An antibody Fv against an ArnR1-like winged helix-turn-helix protein

The binder covers a surface of helices and loops on an ArnR1-like winged helix-turn-helix domain-containing protein from Nitrososphaerota. The patch mixes acidic side chains with threonines, prolines and aromatic rings. All structures and binding effects here come from computation, and none from measurement.

Target sequence: MARKVISQSKEKRSRMELYYAVLNAMRIELIDNETVRPTRIQFLVGTSYDKLTTYFTELEEKNLIVTDPLILTEKGKKFLKEYDRIDELTKKLGIKFFQDD

Starting Fv: VH: QVQLVQSGAEVKKPGASVKVSCKASGYTYDYYKIHWVRQAPGQGLEYMGWINFHNGKTNYAQKFQGRVTMTRDTSISTVYMEVRRLRSDDTAVYYCATSDLLRGVWGQGTLVTVSS VL: DIVMTQSPSSLSASVGDRVTITCRASQNTDPYPHWYQHEPGKAPKLLIYATDNLAGGVTSRFSGSGSGTDFTLTISTLQPEDFATYYCLQGNVKSTTFGGGTKVDIK

Predicted structure:
């Protein structure tokens, strides 16, 4: 009987956490810039470029961003605001839904 | 800066295919989508679709689904747009354009004439 | 596909006139439209992106406005170089469509 390798890889970010990271990086970049550079978002999020462009497509399908140029929609801004509120509430309650690192 | 240079004009017969090239110079990873738009004589602009230059994924406008194929060759910074089963109403100027900032970085256009 | 209906299809105007072009979408297109200027024999030129943002290098005579489904491109003081055809564009991921165009001619 083959012995199972018991190892625990570092917990990866959930898809929702990745979407938040991308959207939040875009929110930050749009403070000082008219549009967003994909390579800058890649740097801030710490993901591969191919994965990032896939996330952009998925976020655009959800109407959270547009990609021509890269900007947040009003729905995307609201998503970030509600996410921040939920994260703040869960921390006050001692409930850990999201990875903090 | 990104510049887009397209292949030259073509004359084709109905039922043939045409493949238009669009070479990007000054390319960076920040210009990952290339769009295609056409204009028939006396008509407005018509959107055809886009290709992601890096991964080759495409999105075609419904009117062109099944007749258009977009591909790329990253080694020469070039995208291609092919229209099959040409008809006389495919006579148009075909443009490629980049999505970055939408500052209007467009190719010079390629006239494709379909006539018997 | 989302239908973009432009009006008028053409208009005649004089240098110095204020010109207003409208675009109606069949459904909400937030944050679109983009607006393009097109002269025959040249590539299209982006004027306005995401409803009301002036594109780089474009004169402030151009402005965009609107919300929901009704949008406007305005040229505050028409100049000789502004005689062209103007298009709105929406770029929803599932479909991208231009309006039918508005040709602005010399009166």
């Amino acid at each position: 009987m083959a012995r199972k390798v018991i190892s625990q890889s570092k917990e990866k970010r959930s898809r929702m956490e990745l979407y938040y990271a991308v959207l939040n990086a875009m929110r930050i970049e749009l403070i000082d810039n008219e549009t967003v550079r994909p390579t800058r978002i890649q740097f801030l999020v710490g993901t591969s470029y191919d994965k990032l462009t896939t996330y952009f497509t998925e976020l655009e399908e959800k109407n959270l961003i547009v990609t021509d140029p890269l900007i947040l929609t009003e729905k995307g801004k609201k998503f970030l605001k509600e996410y921040d509120r939920i994260d703040e509430l869960t921390k006050k309650l001692g409930i850990k839904f999201f990875q903090d690192d | 800066q990104v510049q887009l240079v397209q292949s030259g004009a073509e004359v084709k017969k109905p039922g043939a295919s045409v493949k238009v090239s669009c070479k990007a110079s000054g390319y960076t990873y920040d210009y990952y989508k290339i769009h295609w738009v056409r204009q028939a004589p006396g008509q407005g602009l018509e959107y055809m679709g886009w290709i992601n230059f890096h991964n080759g994924k495409t999105n075609y406008a419904q009117k062109f689904q099944g007749r258009v194929t977009m591909t790329r060759d990253t080694s020469i910074s070039t995208v291609y747009m092919e229209v099959r089963r040409l008809r006389s109403d495919d006579t148009a100027v075909y443009y490629c354009a980049t999505s970055d900032l939408l500052r209007g970085v467009w190719g010079q256009g390629t006239l494709v004439t379909v006539s018997s | 596909d989302i239908v973009m209906t432009q009006s008028p299809s053409s208009l005649s105007a004089s240098v110095g006139d204020r010109v207003t072009i409208t675009c109606r979408a069949s459904q909400n297109t937030d944050p679109y439209p983009h607006w393009y200027q097109h002269e025959p024999g040249k590539a299209p030129k982006l004027l306005i992106y995401a409803t009301d943002n002036l594109a780089g290098g474009v004169t402030s005579r151009f402005s965009g406005s609107g919300s929901g489904t009704d949008f406007t491109l305005t040229i505050s003081t028409l100049q000789p170089e502004d005689f062209a055809t103007y298009y709105c564009l929406q770029g929803n991921v599932k479909s991208t469509t231009f309006g039918g165009g508005t040709k602005v001619d010399i009166k």

Binder residues are marked HC (heavy chain) or LC (light chain) and numbered sequentially along each chain. Unmarked residues belong to the target. Each mutant is made from the best design so far and compared with it.

D to N at HC position 30, with S to N at HC position 99, is predicted to weaken binding greatly. HC D30, in CDR-H1, forms a salt bridge with R37 and hydrogen-bonds to T39, while HC S99, in CDR-H3, hydrogen-bonds to D68. The mutant has no reliable pose, so its contacts are unknown. Asparagine removes the charge at the first site and may crowd the second.

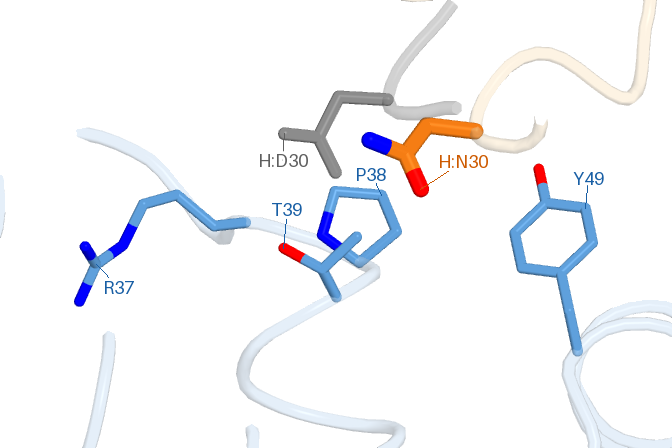
D to N at HC position 30 beside R37, P38 and T39, with the old side chain gray, the new one orange and target residues blue. Each close-up shows one of several predicted models, with close polar atoms joined by dashes; some don't hold up in repeat predictions, and the text doesn't count them.

Y to D at HC position 29, with Y to F at LC position 49, is likely a large setback. HC Y29 rests against the target's Y49 and hydrogen-bonds to it through the backbone; the framework residue LC Y49 lies on P69. No dependable complex emerges. Losing an aromatic ring is the bigger chemical change, but the missing LC hydroxyl could also matter.

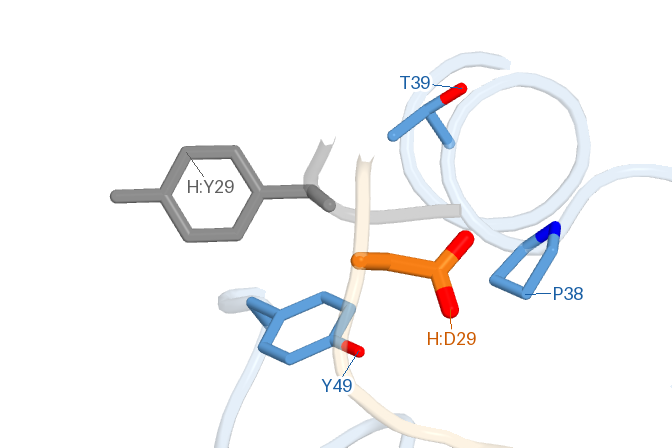
Y to D at HC position 29, with target P38, T39 and Y49.

Our model estimates that L to G at HC position 101, D to N at LC position 30 and P to A at LC position 31 together diminish binding. HC G101 gives up leucine's contact with T35 and only grazes P69. In CDR-L1, LC N30 trades a hydrogen bond to the E74 backbone for contact with N63, and LC A31 loses proline's packing against V66 and T73. New contacts from LC T29 and LC Y32 apparently do not compensate.

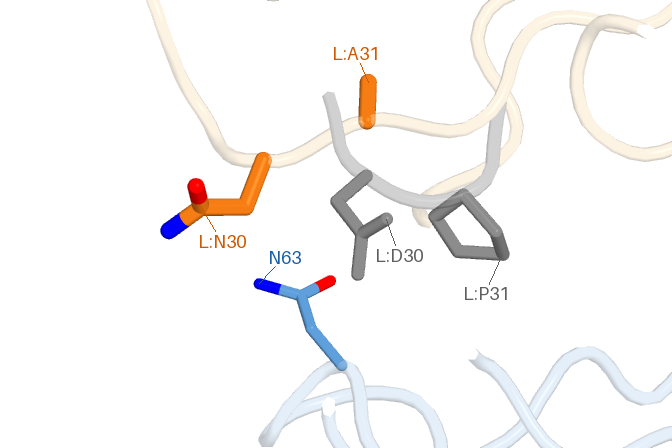
D to N at LC position 30 and P to A at LC position 31 near N63, with the old binder laid onto the new pose.

D to N at HC position 30, P to L at LC position 31 and A to I at LC position 50 are likely, as a set, very detrimental to binding. The placement of the Fv becomes uncertain. The charge facing R37 is gone again, and larger side chains may fit poorly where LC P31 meets V66 and LC A50 brushes I71.

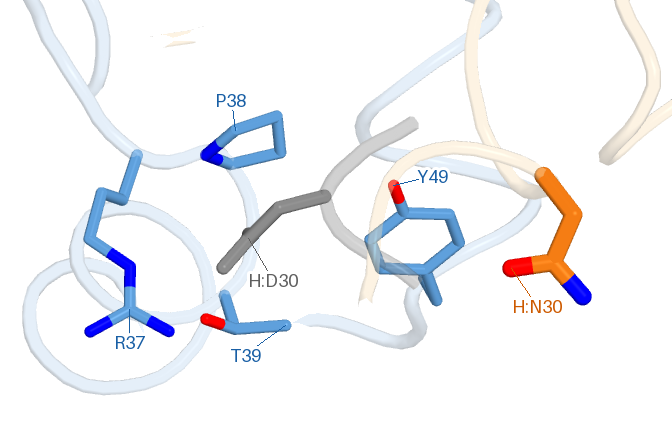
D to N at HC position 30, laid onto the earlier pose, with R37, P38 and T39.

Y to R at LC position 32, with Y to F at LC position 49, is expected to weaken binding sharply. These tyrosines cover V66 and P69 respectively, and the mutant has no credible pose. Charged arginine may be a poor cover for valine, though the phenylalanine, shared with an earlier setback, is also a suspect.

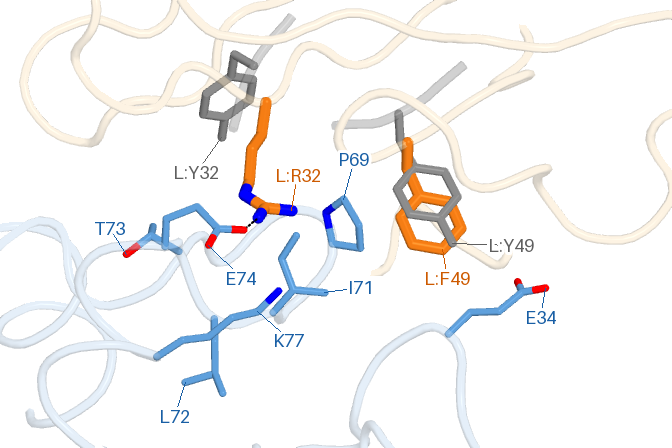
Y to R at LC position 32 and Y to F at LC position 49, with P69, I71 and T73.

Y to R at HC position 32, N to Q at HC position 55 and D to L at LC position 30 are likely a major setback. HC Y32 nestles among the target's P38, Y49, T53 and F56, a largely nonpolar site that probably suits a ring better than a charge. HC N55 only skims T53, and leucine cannot keep the side-chain hydrogen bonding of LC D30. Without a trustworthy pose, these effects cannot be separated.

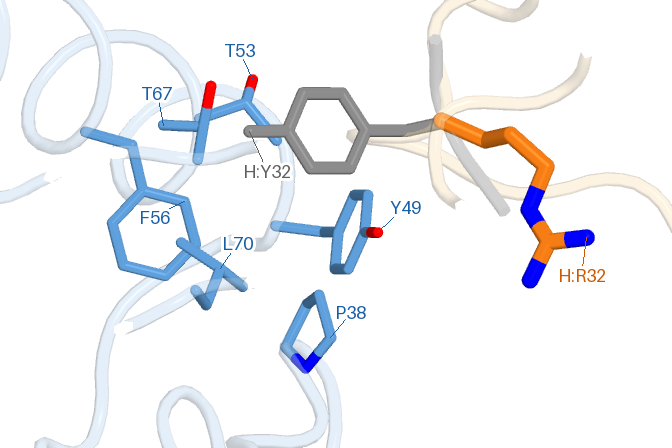
Y to R at HC position 32, laid onto the earlier pose, with target P38, Y49, T53 and F56.

Our model estimates that D to Y at HC position 30, with D to N at LC position 30, greatly diminishes binding. It finds no settled arrangement for the complex. A bulky neutral ring cannot replace the salt bridge to R37 and may disrupt the bonds to T39, while the LC replacement alters the partner of the E74 backbone.

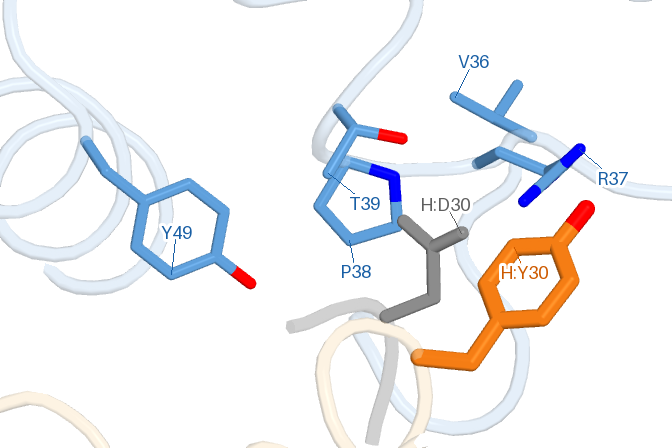
D to Y at HC position 30, laid onto the earlier pose, with R37, P38 and T39.

Y to W at HC position 29, with S to E at HC position 99, is likely far worse for binding than the best design so far. The pose is unresolved. Tryptophan enlarges the ring against the target's Y49, and glutamate puts a negative charge where serine bonds to acidic D68. Both replacements tried at HC position 99 are larger than serine, so space may be limited.

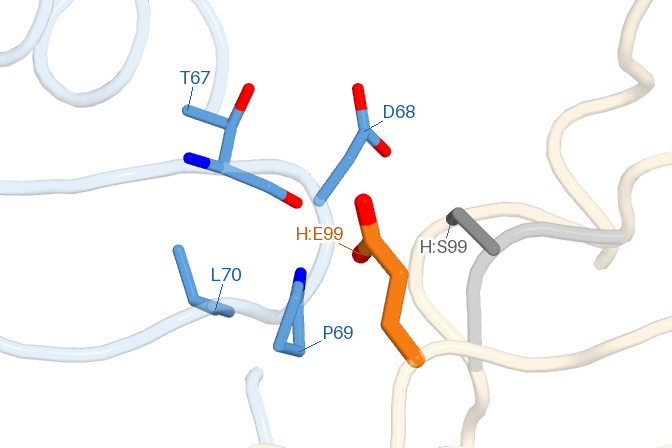
S to E at HC position 99, with T67, D68 and P69.

D to Y at LC position 30, with V to S at LC position 93, is predicted to improve binding. LC Y30 exchanges the E74 backbone bond for one to the K75 backbone and spreads across N63, T73 and K75. LC S93, in CDR-L3, loses valine's contact with E60 and E61, but LC Y32 gains a hydrogen bond to E60. HC Y29 stops packing against the target's Y49. The ring's broader coverage and the removal of valine from an acidic patch may both help. Both replacements are carried forward.

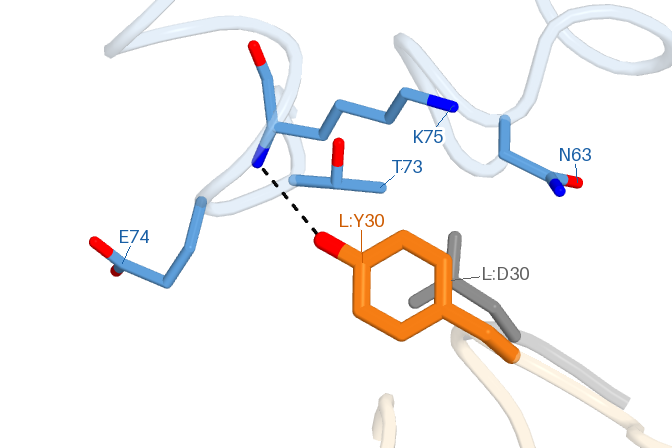
D to Y at LC position 30, with N63, T73, E74 and K75 and the old binder laid onto the new pose.

D to Y at HC position 100, with Y to W at LC position 49, is likely a severe setback. HC D100 only brushes T35, and LC Y49 now lies across P69 and I71. The mutant cannot be placed with confidence, perhaps because the larger rings crowd these target loops.

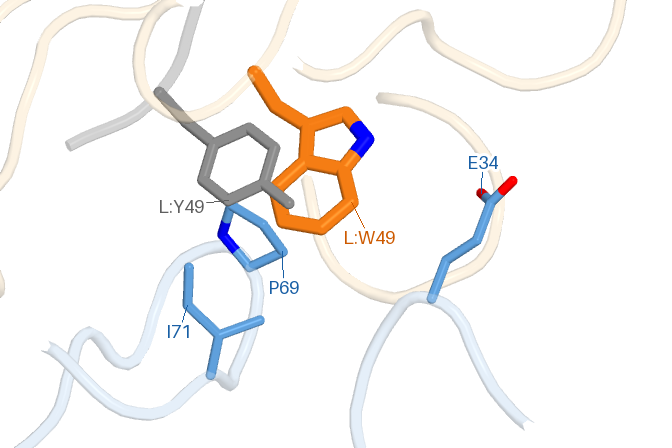
Y to W at LC position 49, with E34, P69 and I71.

Our model estimates that D to E at HC position 30, with Y to K at LC position 32, diminishes binding steeply, leaving no reliable pose. Glutamate keeps the charge, but its extra length may spoil the hydrogen bonds to T39. Lysine could in principle pair with E60, the partner of LC Y32, yet it lacks the ring.

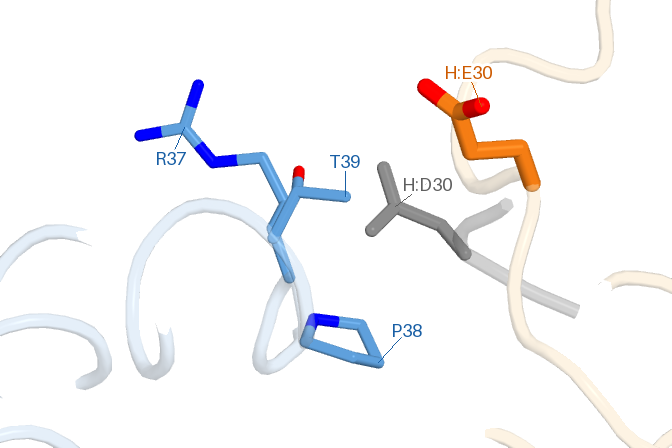
D to E at HC position 30, with R37, P38 and T39.

R to F at HC position 103, with K to R at LC position 94, is likely highly detrimental relative to the best design so far. No convincing complex forms. HC R103 has no lasting target contact and LC K94 only grazes E61, so the contacts do not explain the result.

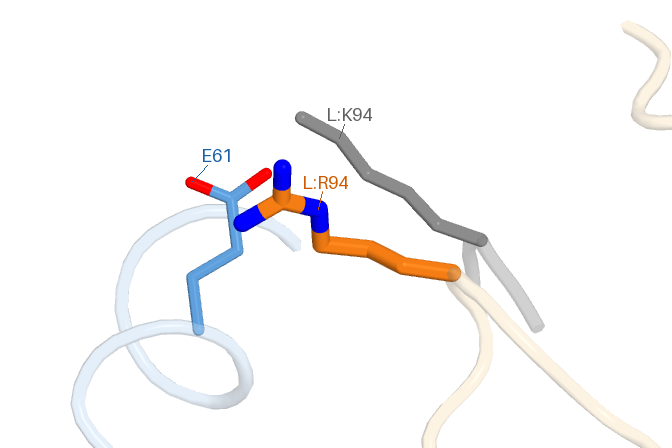
K to R at LC position 94, with E61.

N to D at HC position 52, L to T at HC position 102 and T to V at LC position 51 are together predicted to improve binding. In CDR-H2, HC D52 lies against the target's Y49 and hydrogen-bonds to it, where asparagine had no steady contact; a carboxylate is a good acceptor for a tyrosine hydroxyl. Nearby, HC N55 now meets Y49 and bonds to D50. HC T102 settles against E34, which leucine only skimmed, and LC position 51 stays clear of the target. Some contacts go, including the backbone bond from HC Y29 to Y49. All three replacements are kept, with their separate contributions unknown.

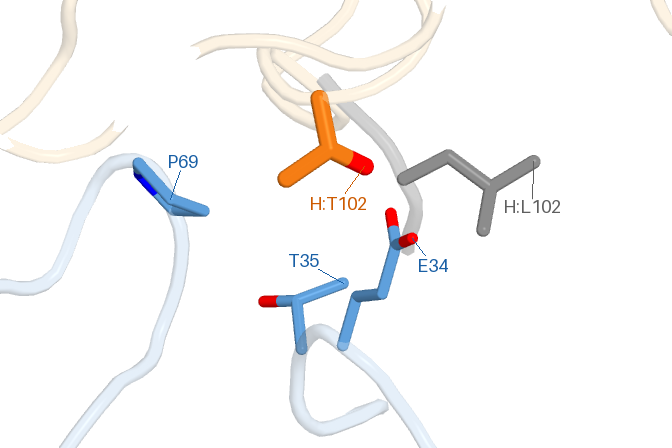
L to T at HC position 102, with E34, T35 and P69.

K to A at HC position 33, with T to D at HC position 102, is likely a large setback. The pose becomes indeterminate. Alanine can make neither lysine's salt bridge to D68 nor its hydrogen bond to T67, and the new aspartate may be repelled by E34.

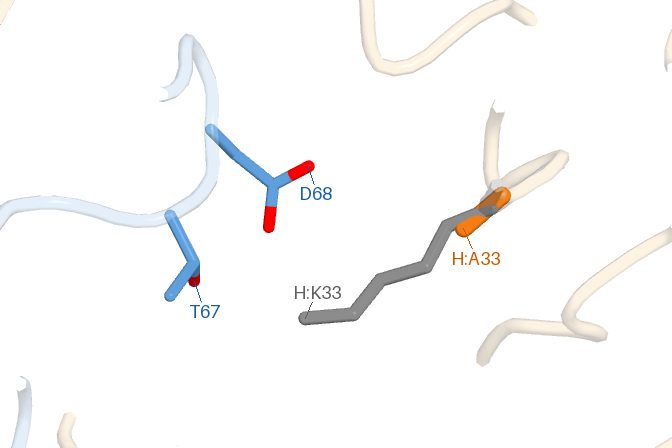
K to A at HC position 33, laid onto the earlier pose, with T67 and D68.

Our model estimates that T to S at HC position 28, with L to G at HC position 101, boosts binding. HC position 28 has no steady contact before or after, and glycine only grazes T35 and P69, whereas leucine pressed on P69. These contacts do not explain the gain, though glycine may let CDR-H3 relax. Its earlier setback came with different companions in a different background. Both replacements are carried forward.

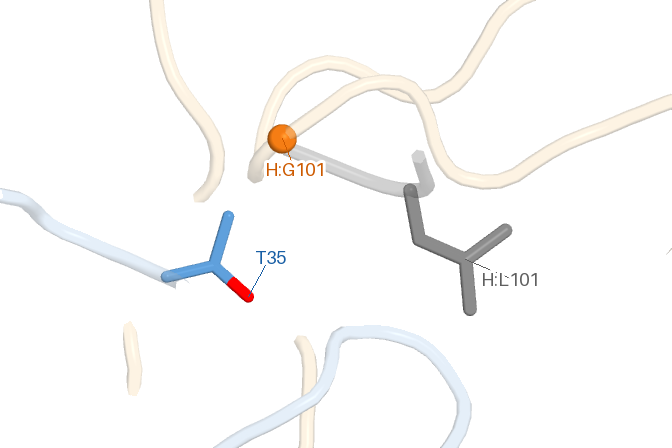
L to G at HC position 101 near T35, with the old binder laid onto the new pose.

K to V at HC position 33, with D to N at HC position 52, is likely very detrimental to binding, and no dependable pose is found. Valine, like alanine, offers D68 no countercharge, and asparagine probably gives up the bond to the target's Y49. Earlier designs tolerate HC N52, which points toward the lost lysine.

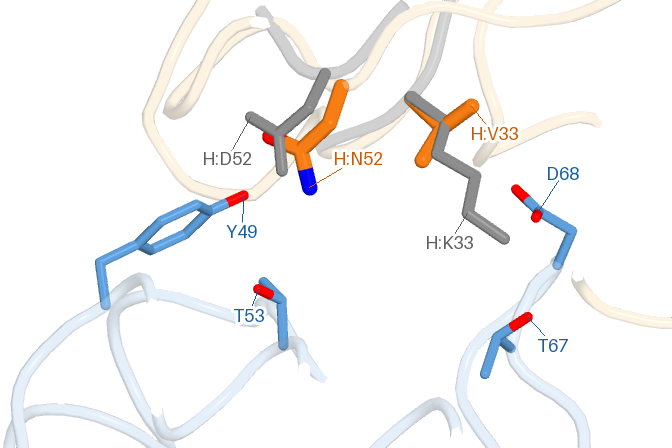
K to V at HC position 33 and D to N at HC position 52, laid onto the earlier pose, with target Y49, T67 and D68.

D to A at HC position 52, with T to H at HC position 102, is predicted to weaken binding greatly. HC A52 loses the target's Y49. HC T102 by now bonds to E34 and fits against E34 and T35, but histidine manages only a bond to the E34 backbone. The pose shifts: HC Y29 and HC Y31 move onto P38, while HC D30 bonds to Y49 and loses its contact with R37 and much of its hold on T39. The replacements thus seem to unsettle distant contacts too.

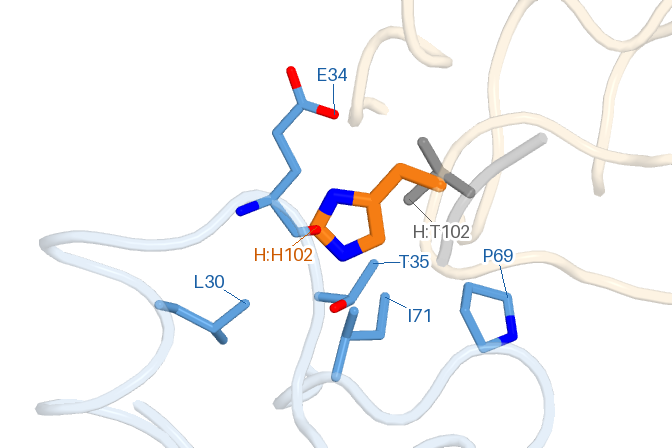
T to H at HC position 102, with E34, T35 and P69.

The best design overall combines HC S28, D52, G101 and T102 with LC Y30, V51 and S93. It is predicted to bind far better than the starting Fv, with moderate confidence in the modelled interface.

Final Fv: VH: QVQLVQSGAEVKKPGASVKVSCKASGYSYDYYKIHWVRQAPGQGLEYMGWIDFHNGKTNYAQKFQGRVTMTRDTSISTVYMEVRRLRSDDTAVYYCATSDGTRGVWGQGTLVTVSS VL: DIVMTQSPSSLSASVGDRVTITCRASQNTYPYPHWYQHEPGKAPKLLIYAVDNLAGGVTSRFSGSGSGTDFTLTISTLQPEDFATYYCLQGNSKSTTFGGGTKVDIK

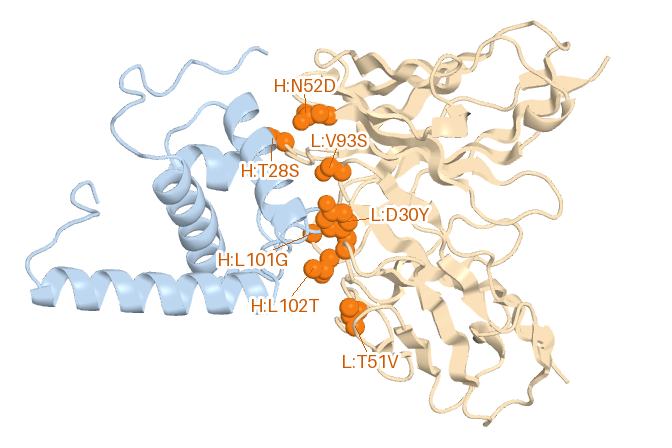
The final complex, with the target pale blue, the binder pale orange and side chains that differ from the start as orange spheres.

The predictions favor short polar side chains at the target's loops and rings over its nonpolar patches, although no replacement is tested alone. D68 is met by a positive charge at HC K33 and hydrogen bonds from HC H35, HC S99 and, at its backbone, LC H34. A short acid suits R37 and T39 at HC position 30, and the target's Y49 at HC position 52, while small, neutral HC T102 suits E34. Tyrosine is favored at HC position 32 over P38 and F56, LC position 32 over V66, and LC position 49 over P69 and I71. In the final pose, E60 bonds to LC S93, and E61 pairs with LC K94 and contacts LC Y30.

The predictions argue against changing the length or charge of HC D30, removing the charge of HC K33, enlarging HC S99 or HC T102, altering LC Y49, and putting a basic side chain at position 32 of either chain.